# Side-chain changes in a minibinder against a MarR family regulator

The target is a DNA-binding MarR family transcriptional regulator from Actinomadura.

Target sequence: MTGRQAQDPEGDGAKAPADVSEAVERALSTAATAWNRADQGLEEHVSPIQLRAVEALARHGEVNLRGLAADLDVIPSSASRLCDRLEAAGLLVRENARSDRREIVLRLSSRGEELFAMLTLRRRTVVARALAQMSPGSRARLLDGLIEFGRALERGEIAAPSEQRRWMA

Starting minibinder: SDEEVFRRIIAEQQTGTPESVEEIDAFIMRAFEAGLEYIRERYPGDAVRRERIRAFALLVDILVETAFQGLLDLLERLAQ

Predicted structure:
């Protein structure tokens, strides 16, 4: 018997445990890295902001420039230049709206739809590969936790924009 | 219908029961590329092609979930 029961409570090199916020941040960072690798496998080279725009166009189906700018949280001139680059790359088209022929809307081209479908497939494969390494119980807990966390983030964002503006002005 | 054609294209890519995530990934990628190739050849116009790509992508989403559940079921049976 080794006889020594002293676990070194302070000298063993371990700092006080990170709080839950730090642990969650590190877990999210790991997931974000895996997520970004899915994006890197795309054949078309698109910048992060261009990829966000492709995702937004896919969610909306059809959207005018003001709507896209609001979704991306950029000013309309920035959204316009971004759309010009996406159109030049063959990923976006400008067409008359189905509901109002006078309105010009933005949407993905067929090539843009292929890019988005591939991105989605790669991301879902990353998720499926990770879930296969987890027990069924752990998968259920992860899903419940992510749903609740997402709702909490949305509540904070709704309240935060006006408060952020006051504190940041 | 196009859905029946897409399902046939997917079935043609299957080379056996997948026993790993890597085999599922390879199968899904083959099925996805085969379906896109069919759409490009069948629908030269951009507007119709866009709509067919969206429809096919939804079917591939179901394939991903179905293949994943099948692997889990297999692994559970082998563990008994």
């Amino acid at each position: 018997m080794t006889g020594r029961q002293a676990q070194d409570p302070e000298g063993d090199g371990a700092k006080a445990p990170a709080d839950v916020s730090e642990a969650v941040e590190r877990a999210l960072s790991t997931a974000a890295t895996a997520w970004n690798r899915a994006d890197q496998g795309l054949e078309e080279h698109v910048s992060p902001i261009q990829l966000r725009a492709v995702e937004a166009l896919a969610r909306h189906g059809e959207v005018n420039l003001r709507g896209l700018a609001a979704d991306l949280d950029v000013i309309p001139s920035s959204a316009s230049r971004l759309c010009d680059r996406l159109e030049a790359a063959g990923l976006l088209v400008r067409e008359n709206a189905r509901s109002d022929r006078r309105e010009i809307v933005l949407r993905l081209s067929s090539r843009g739809e292929e890019l988005f479908a591939m991105l989605t497939l790669r991301r879902r494969t990353v998720v499926a590969r990770a879930l296969a390494q987890m027990s069924p119980g752990s998968r259920a807990r992860l899903l419940d936790g992510l749903i609740e966390f997402g709702r909490a983030l949305e509540r904070g964002e709704i309240a935060a924009p006006s408060e952020q503006r006051r504190w940041m002005a | 219908s196009d859905e029946e054609v897409f399902r046939r294209i997917i079935a043609e890519q299957q080379t056996g029961t997948p026993e790993s995530v890597e085999e599922i990934d390879a199968f899904i990628m083959r099925a996805f590329e085969a379906g896109l190739e069919y759409i490009r050849e069948r629908y030269p116009g951009d507007a119709v092609r866009r709509e067919r790509i969206r429809a096919f992508a939804l079917l591939v989403d179901i394939l991903v979930e179905t293949a994943f559940q099948g692997l889990l079921d297999l692994l559970e049976r082998l563990a008994q």

All structures and binding effects here are computed, and would need experiments to confirm them.

## The binder's periphery and the contacts around target Glu114 and Met118

The first candidate, A67Y, seemingly has about the same predicted affinity as its parent, the starting design. Ala67 sits on the binder's third helix without any stable contact to the target, and tyrosine finds none either. A larger ring can add buried surface only where it meets a partner. The change is not carried forward.

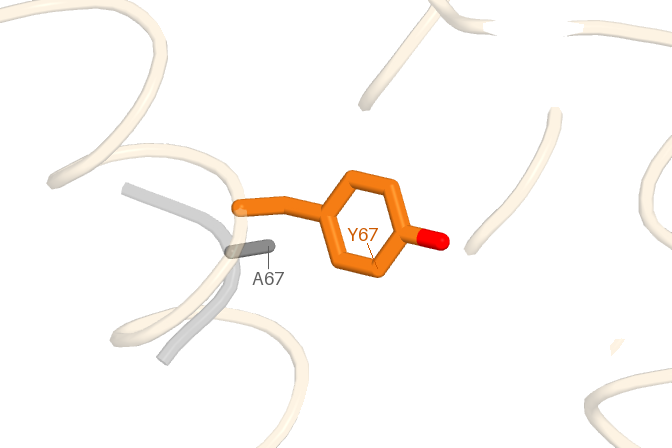
Close-up of A67Y, with the old side chain gray and the new one orange; target residues, blue in these views, are too distant to be drawn here. Dashes in these pictures mark polar contacts in a single prediction; the discussion ignores those that don't recur across predictions.

If T17I is introduced, the computed verdict for binding is essentially no change. Thr17 lies in a binder loop, and neither its hydroxyl-bearing side chain nor the more hydrophobic isoleucine engages the target consistently. The parent keeps threonine.

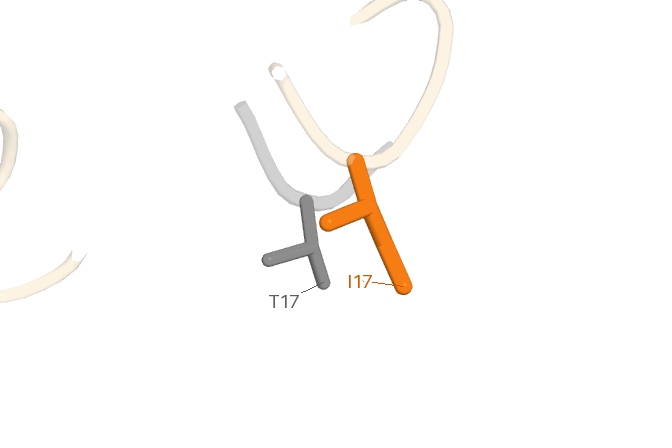
Close-up of T17I, with no target residue near enough to be drawn.

Candidate I53T — predicted effect: neutral for binding. Ile53, on the binder's third helix, rests against target Ser110, Glu113 and Glu114. The smaller threonine still reaches the glutamates but not the serine. Binder Asp46 also stops packing against that serine, while binder Glu76 picks up a contact with target Pro136.

This patch of the target is polar, which may be why a polar side chain with similar branching serves about as well as a hydrophobic one. With no gain to keep, Ile53 stays.

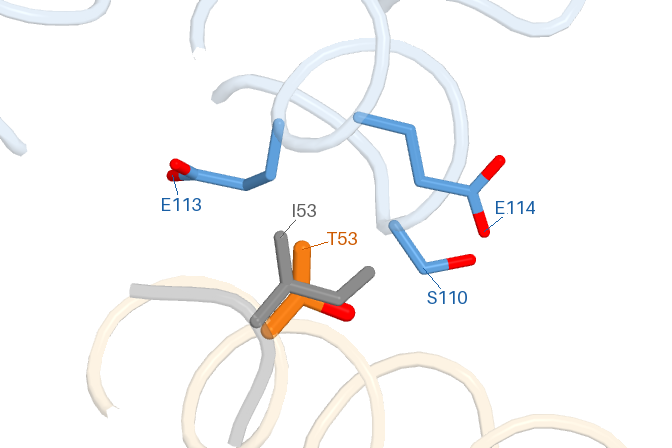
Close-up of I53T with target Ser110, Glu113 and Glu114.

Where L36H is made, the binder's predicted affinity drops sharply. Leu36, on its second helix, lies against target Glu114, the residue with which binder Arg40 forms a salt bridge. Glutamate has a short hydrocarbon stalk beneath its charge, so leucine is a reasonable neighbor for it.

The histidine variant cannot be placed reliably on the target, leaving no new contacts to read. A flat, polar ring may fit poorly in a space suited to an aliphatic side chain. The change is dropped.

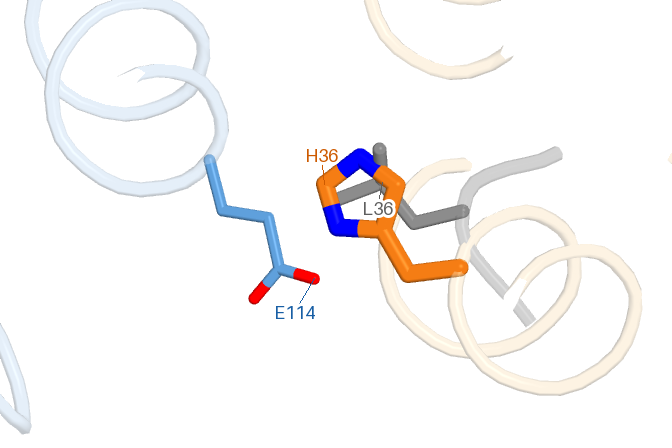
Close-up of L36H with target Glu114.

In the calculations, F32I is predicted to weaken binding greatly. Phe32, a turn from Leu36 on the binder's second helix, spreads across Ala117, Met118 and Leu121, a hydrophobic stretch of target helix. Isoleucine retains target Met118 and Leu121 but loses Ala117. Binder Ile28 also comes away from target Leu121, and new packing between binder Arg40 and target Glu114 does not make up the difference.

Both side chains are hydrophobic, so the likely distinction is shape: isoleucine branches close to the backbone and lacks the ring's reach and breadth. Phe32 stays.

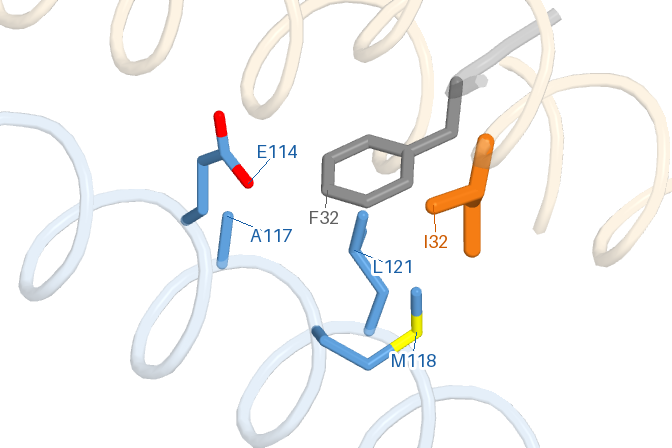
Close-up of F32I with target Glu114, Ala117, Met118 and Leu121.

The Q14M variant's modelled affinity appears to match that of the parent. Gln14 belongs to a binder loop and has no lasting partner on the target, nor does methionine acquire one. Trading an amide for a thioether seems to matter little here, and the parent is unchanged.

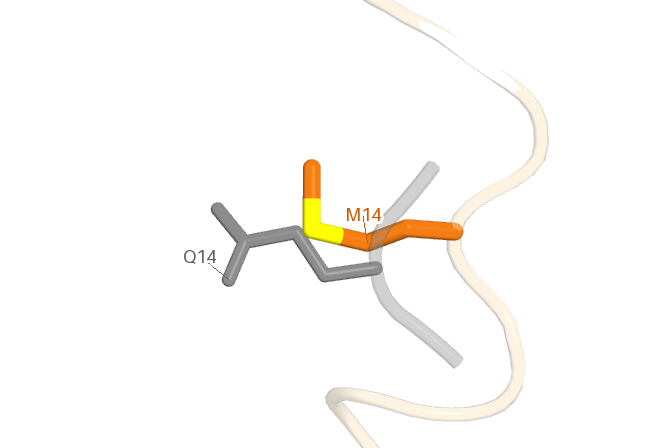
Close-up of Q14M, where no target residue is close enough to appear.

If M29Q is introduced, binding is expected to stay much as it is. Met29, on the binder's second helix, touches target Met118, and glutamine does the same. Both are unbranched near the backbone, flexible and similar in length, which suggests that reach matters more than strict hydrophobicity at this contact. Methionine remains in the parent.

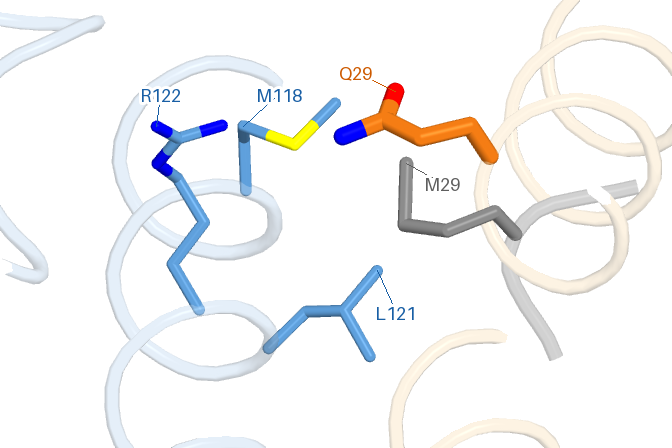
Close-up of M29Q with target Met118, Leu121 and Arg122.

Candidate L36E — predicted effect: strongly unfavorable for binding. The binder leucine that lies against target Glu114 becomes a carboxylate, and no dependable bound arrangement emerges. Repulsion between the acids is plausible. However, histidine also fares badly without a negative charge, so the loss of leucine's fit may be the common cause. The change is discarded.

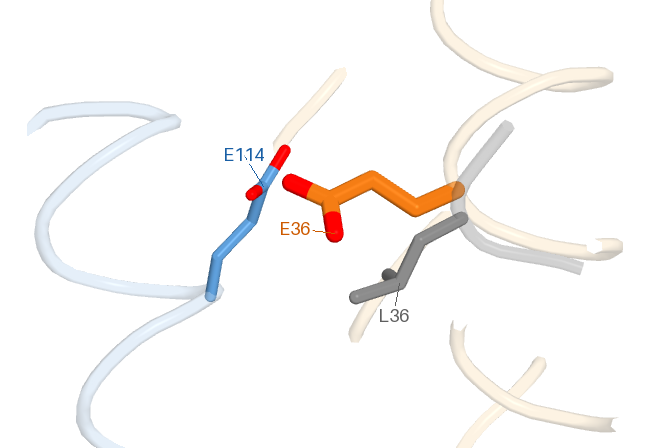
Close-up of L36E with target Glu114, the variant being laid onto the parent's pose.

Where L36Y is made, computed affinity falls steeply. Tyrosine offers plenty of nonpolar surface to replace leucine's contact with target Glu114, yet the position of this variant on the target is too uncertain to interpret. Its long, rigid ring may be hard to accommodate. A ring seems valuable at binder position 32, but that preference does not extend one helical turn along. Leu36 is retained.

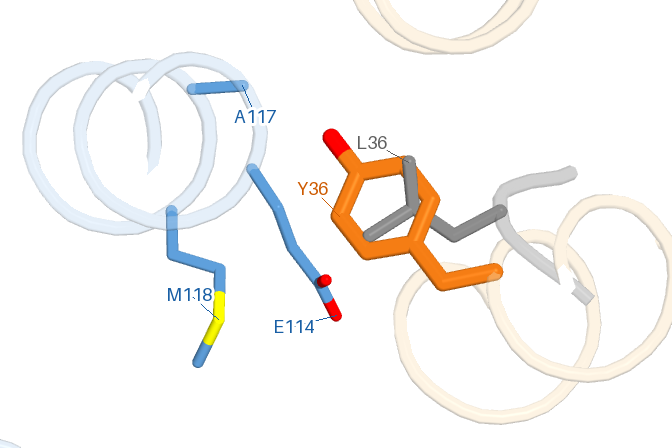
Close-up of L36Y with target Glu114, Ala117 and Met118.

## The flanks near target Arg107 and Gln133

In the calculations, R50E is predicted to weaken binding. Arg50, near the start of the binder's third helix, has mixed surroundings: it forms a salt bridge with target Glu95 but sits near the like charge of target Arg107, both on strands. It also leans on target Ser109, Ser110 and Glu113.

Glutamate keeps that packing, pairs with target Arg107 in place of Glu95, and forms a hydrogen bond to the backbone of target Ser110. Elsewhere, binder Val64 meets target Arg124 and binder Glu76 meets target Pro136, while binder Asp46 loses its packing against target Ser110. These contacts look attractive on balance and do not explain the decline. The parent keeps Arg50.

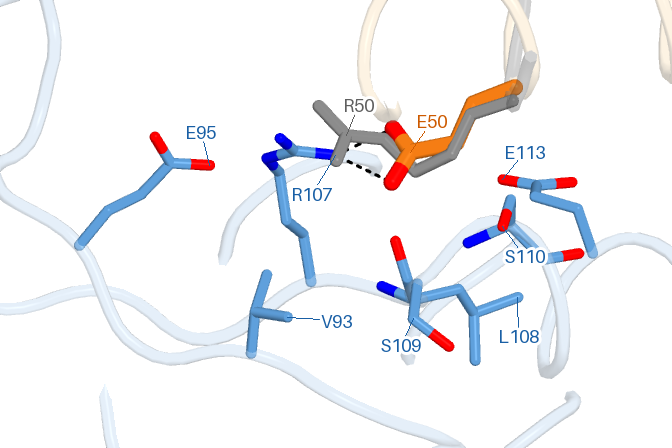
Close-up of R50E with nearby target residues, including Glu95, Arg107, Ser109, Ser110 and Glu113.

Seemingly, the L75K variant's predicted affinity is higher than the parent's. Position 75 lies toward the far end of the binder's third helix, and in this comparison neither leucine nor lysine holds a stable contact with the target, so the contacts offer no explanation. One possibility is that lysine suits a solvent-facing position better than leucine does. L75K is carried forward, and this candidate becomes the parent.

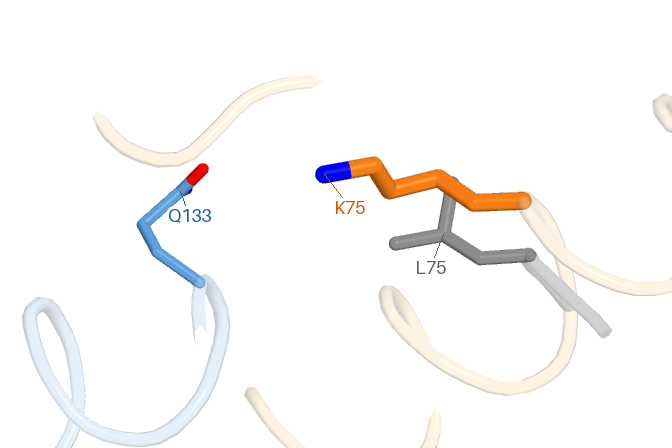
Close-up of L75K with target Gln133.

## The binder's second helix against the target helix

If F32I is introduced into the parent that now carries Lys75, the computed verdict is a large impairment of binding. Where phenylalanine covers target Ala117, Met118 and Leu121, isoleucine this time touches only Leu121. The same heavy penalty in both backgrounds supports the inference that this patch needs broad coverage, which a compact hydrophobic side chain cannot give. Phe32 is kept.

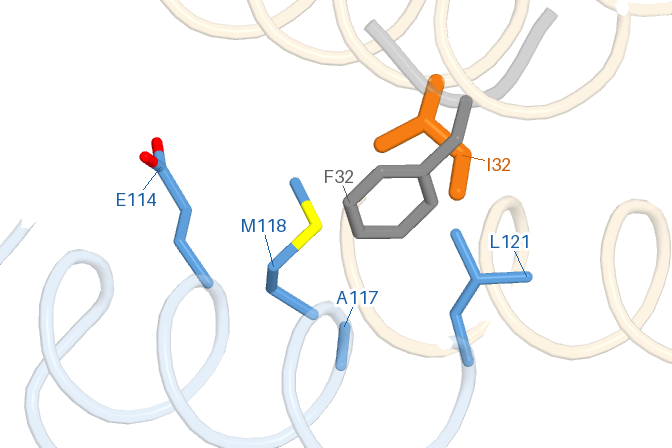
Close-up of F32I in the Lys75 background, with target Glu114, Ala117, Met118 and Leu121.

Candidate L36R — predicted effect: unfavorable for binding. Arginine preserves leucine's packing against target Glu114 and adds a salt bridge to it, but also brings positive charge near target Arg111. Meanwhile binder Arg40 loses its own bridge to that glutamate, so the new pair merely replaces an existing one.

Other contacts rearrange too. Binder Arg49 leaves target Ser110, and target Arg129 switches partners from binder Asp25 to Glu22. Binder Val21 and Val60 gain contacts with target Thr125 and Leu121, respectively.

The penalty is milder than those of histidine, glutamate and tyrosine in the earlier parent. Arginine's flexible hydrocarbon stalk may partly imitate leucine while its charge complements the target glutamate. Leucine still does better, and it stays.

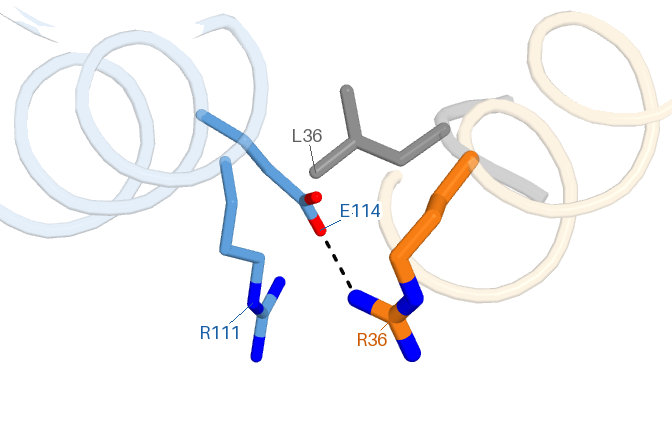
Close-up of L36R with target Arg111 and Glu114, the parent being laid onto the variant's pose.

## The binder's third helix, from target Arg107 to Arg124

Where R49I is made, the binder's modelled affinity declines. Arg49, at the start of its third helix, rests against target Ser110, and isoleucine maintains that contact. The differences appear elsewhere. Binder Asp25 exchanges its salt bridge with target Arg129 for a hydrogen bond and packing with target Thr125, binder Phe68 loses touch with target Arg129, and binder Arg50 settles against target Arg107.

A long, charged side chain may help seat this end of the helix in a way that a branched hydrophobic one cannot, although the local contact does not show how. The change is not kept.

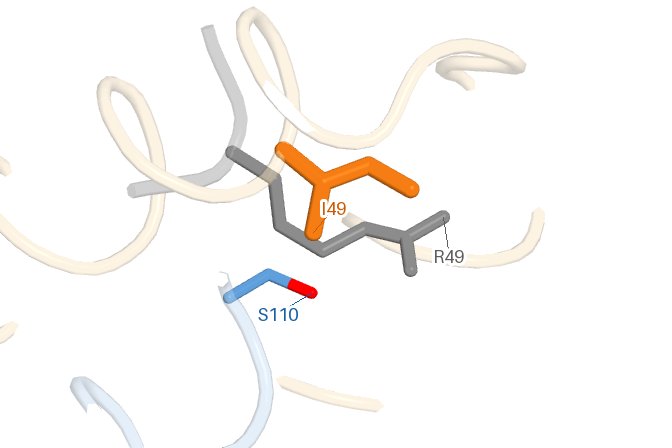
Close-up of R49I with target Ser110.

In the calculations, R50V is predicted to strengthen binding greatly. Valine has no persistent contact with the target. Gone are arginine's salt bridge with target Glu95, its packing against target Ser109, Ser110 and Glu113, and its close approach to target Arg107.

The binder also shifts position. Its Asp46 gives up hydrogen bonding with target Ser110 and forms a salt bridge with target Arg107. Its Arg49 moves off the same serine to lie against target Arg107, despite their like charges.

Relief of repulsion at binder position 50 cannot be the whole story, since glutamate also removes that repulsion and does worse. More plausibly, a small, uncharged residue frees the helix to settle differently, whereas arginine and glutamate both hold it against the patch around target Ser110. The change is carried forward, making R50V/L75K the parent.

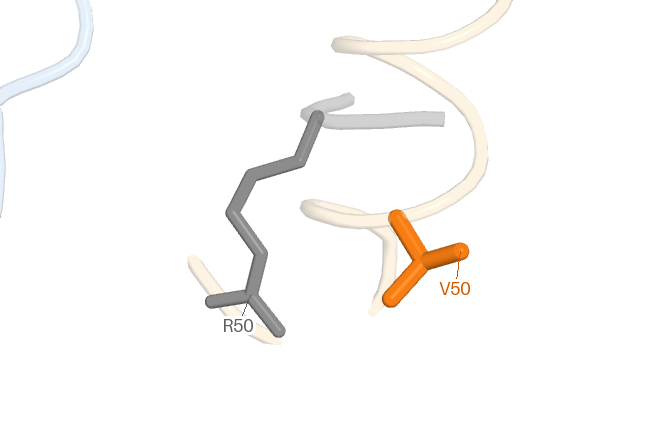
Close-up of R50V, with the parent laid onto the variant's pose and no target residue near enough to be drawn.

The D61Y variant's computed affinity appears far lower than the parent's. Asp61, midway along the binder's third helix, forms a salt bridge with target Arg124. Tyrosine lies against target Leu121 and Arg124 but cannot supply the charge, and the binder moves on the target.

Binder Arg49 then leaves target Arg107 and loses a salt bridge with target Glu113. Binder Val50 and Arg54 engage that glutamate instead, and binder Asp46 again forms a hydrogen bond with target Ser110. This partly resembles the arrangement before R50V. The lost charge pair, the added bulk or both may be responsible. Asp61 stays.

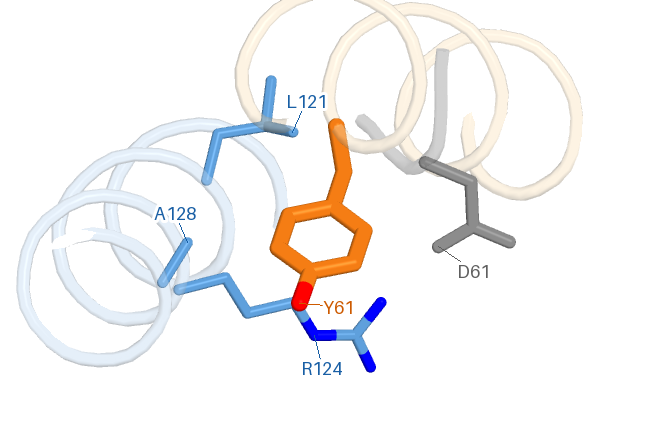
Close-up of D61Y with target Leu121, Arg124 and Ala128, the parent being laid onto the variant's pose.

If R49K is introduced, the predicted verdict for binding is no appreciable change. In this parent, binder Arg49 forms a hydrogen bond to the backbone of target Gly61, pairs with target Glu113 and lies against target Arg107. Lysine retains only the proximity to that arginine's like charge, and binder Ile53 also loses contact with target Glu113.

The contacts would suggest a cost, but none is evident. Since isoleucine does worse at this position, a flexible, positive side chain may matter more than any particular bond, though isoleucine was tried before the binder shifted. The parent keeps arginine.

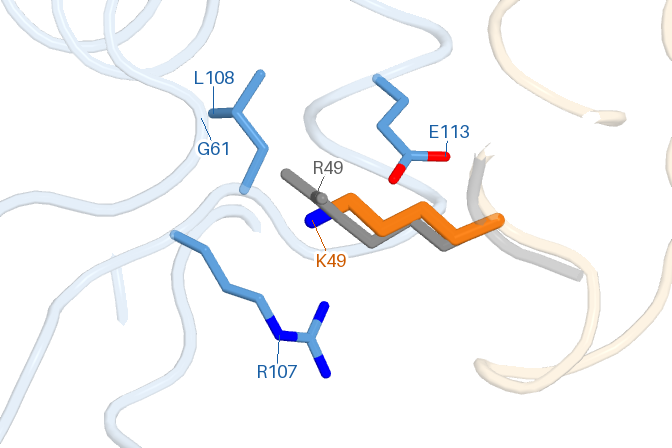
Close-up of R49K with target Gly61, Arg107, Leu108 and Glu113.

Where F56I is made, the binder's expected affinity is preserved. Phe56, on its third helix, covers target Glu113, Glu114 and Ala117. Isoleucine only grazes Glu113 and Ala117 on the target, and binder Val60 loses contact with target Thr120.

The same substitution is very costly at binder position 32. The difference may lie in what each ring covers: Phe32 buries hydrophobic surface, whereas Phe56 lies largely against charged side chains. The change brings no gain and is not carried forward.

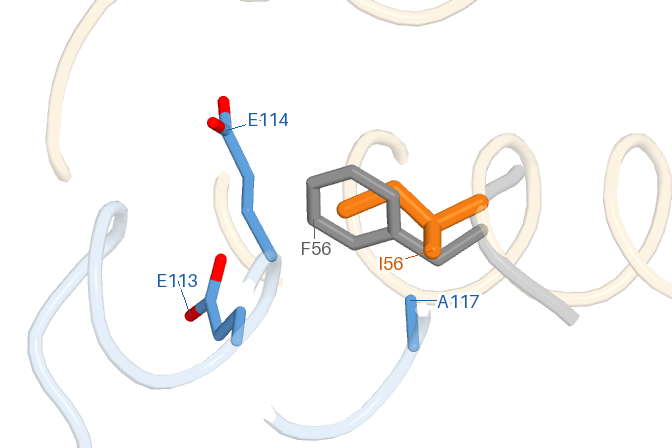
Close-up of F56I with target Glu113, Glu114 and Ala117.

## The interface as a whole

The best design overall is R50V/L75K. It is predicted to bind far better than the starting design, and its interface is modelled with confidence.

Final sequence: SDEEVFRRIIAEQQTGTPESVEEIDAFIMRAFEAGLEYIRERYPGDAVRVERIRAFALLVDILVETAFQGLLDLKERLAQ

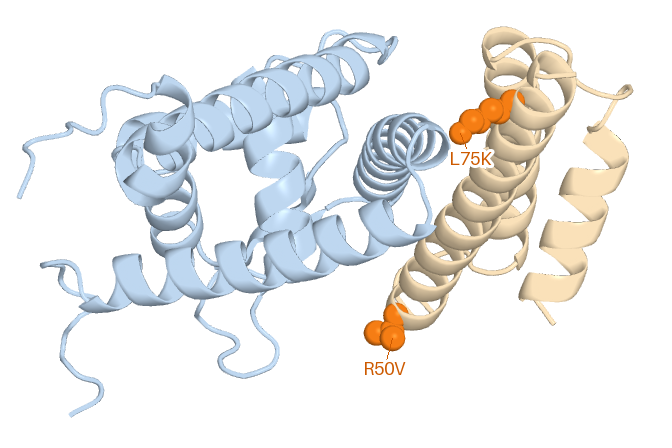
The whole final complex, with the target pale blue, the binder pale orange and the changed binder side chains, Val50 and Lys75, as orange spheres.

The predictions favor a binder that covers the target's hydrophobic Ala117, Met118 and Leu121 and meets the charges on either side. Binder Phe32 is central to that cover, with Ile28, Met29, Val60 and Leu63 around it. On one side, binder Leu36 and Arg40 meet target Glu114, while binder Arg49 and Arg52 pair with target Glu113 and binder Asp46 with target Arg107. On the other, binder Asp61 and Asp25 pair with target Arg124 and Arg129, respectively.

Farther along, binder Phe68 sits among target Ala128, Leu131, Ala132 and Arg139. In the final model, binder Lys75 forms a hydrogen bond to the backbone of target Ala132, a contact not seen when lysine first enters. Many of these supporting positions, including Phe68, are never varied, so their importance rests on the modelled structure alone.

Among the binder positions tried, the predictions favor a broad aromatic ring at 32, leucine at 36, a compact acid at 61, a small uncharged residue at 50, a flexible positive one at 49 and lysine at 75. Positions 14, 17, 29, 53, 56 and 67 each tolerate the change tried without benefiting from it. The predictions argue against trimming the ring at 32, putting a ring or charge at 36, placing a long charged residue at 50 or isoleucine at 49, and trading the salt bridge at 61 for aromatic bulk.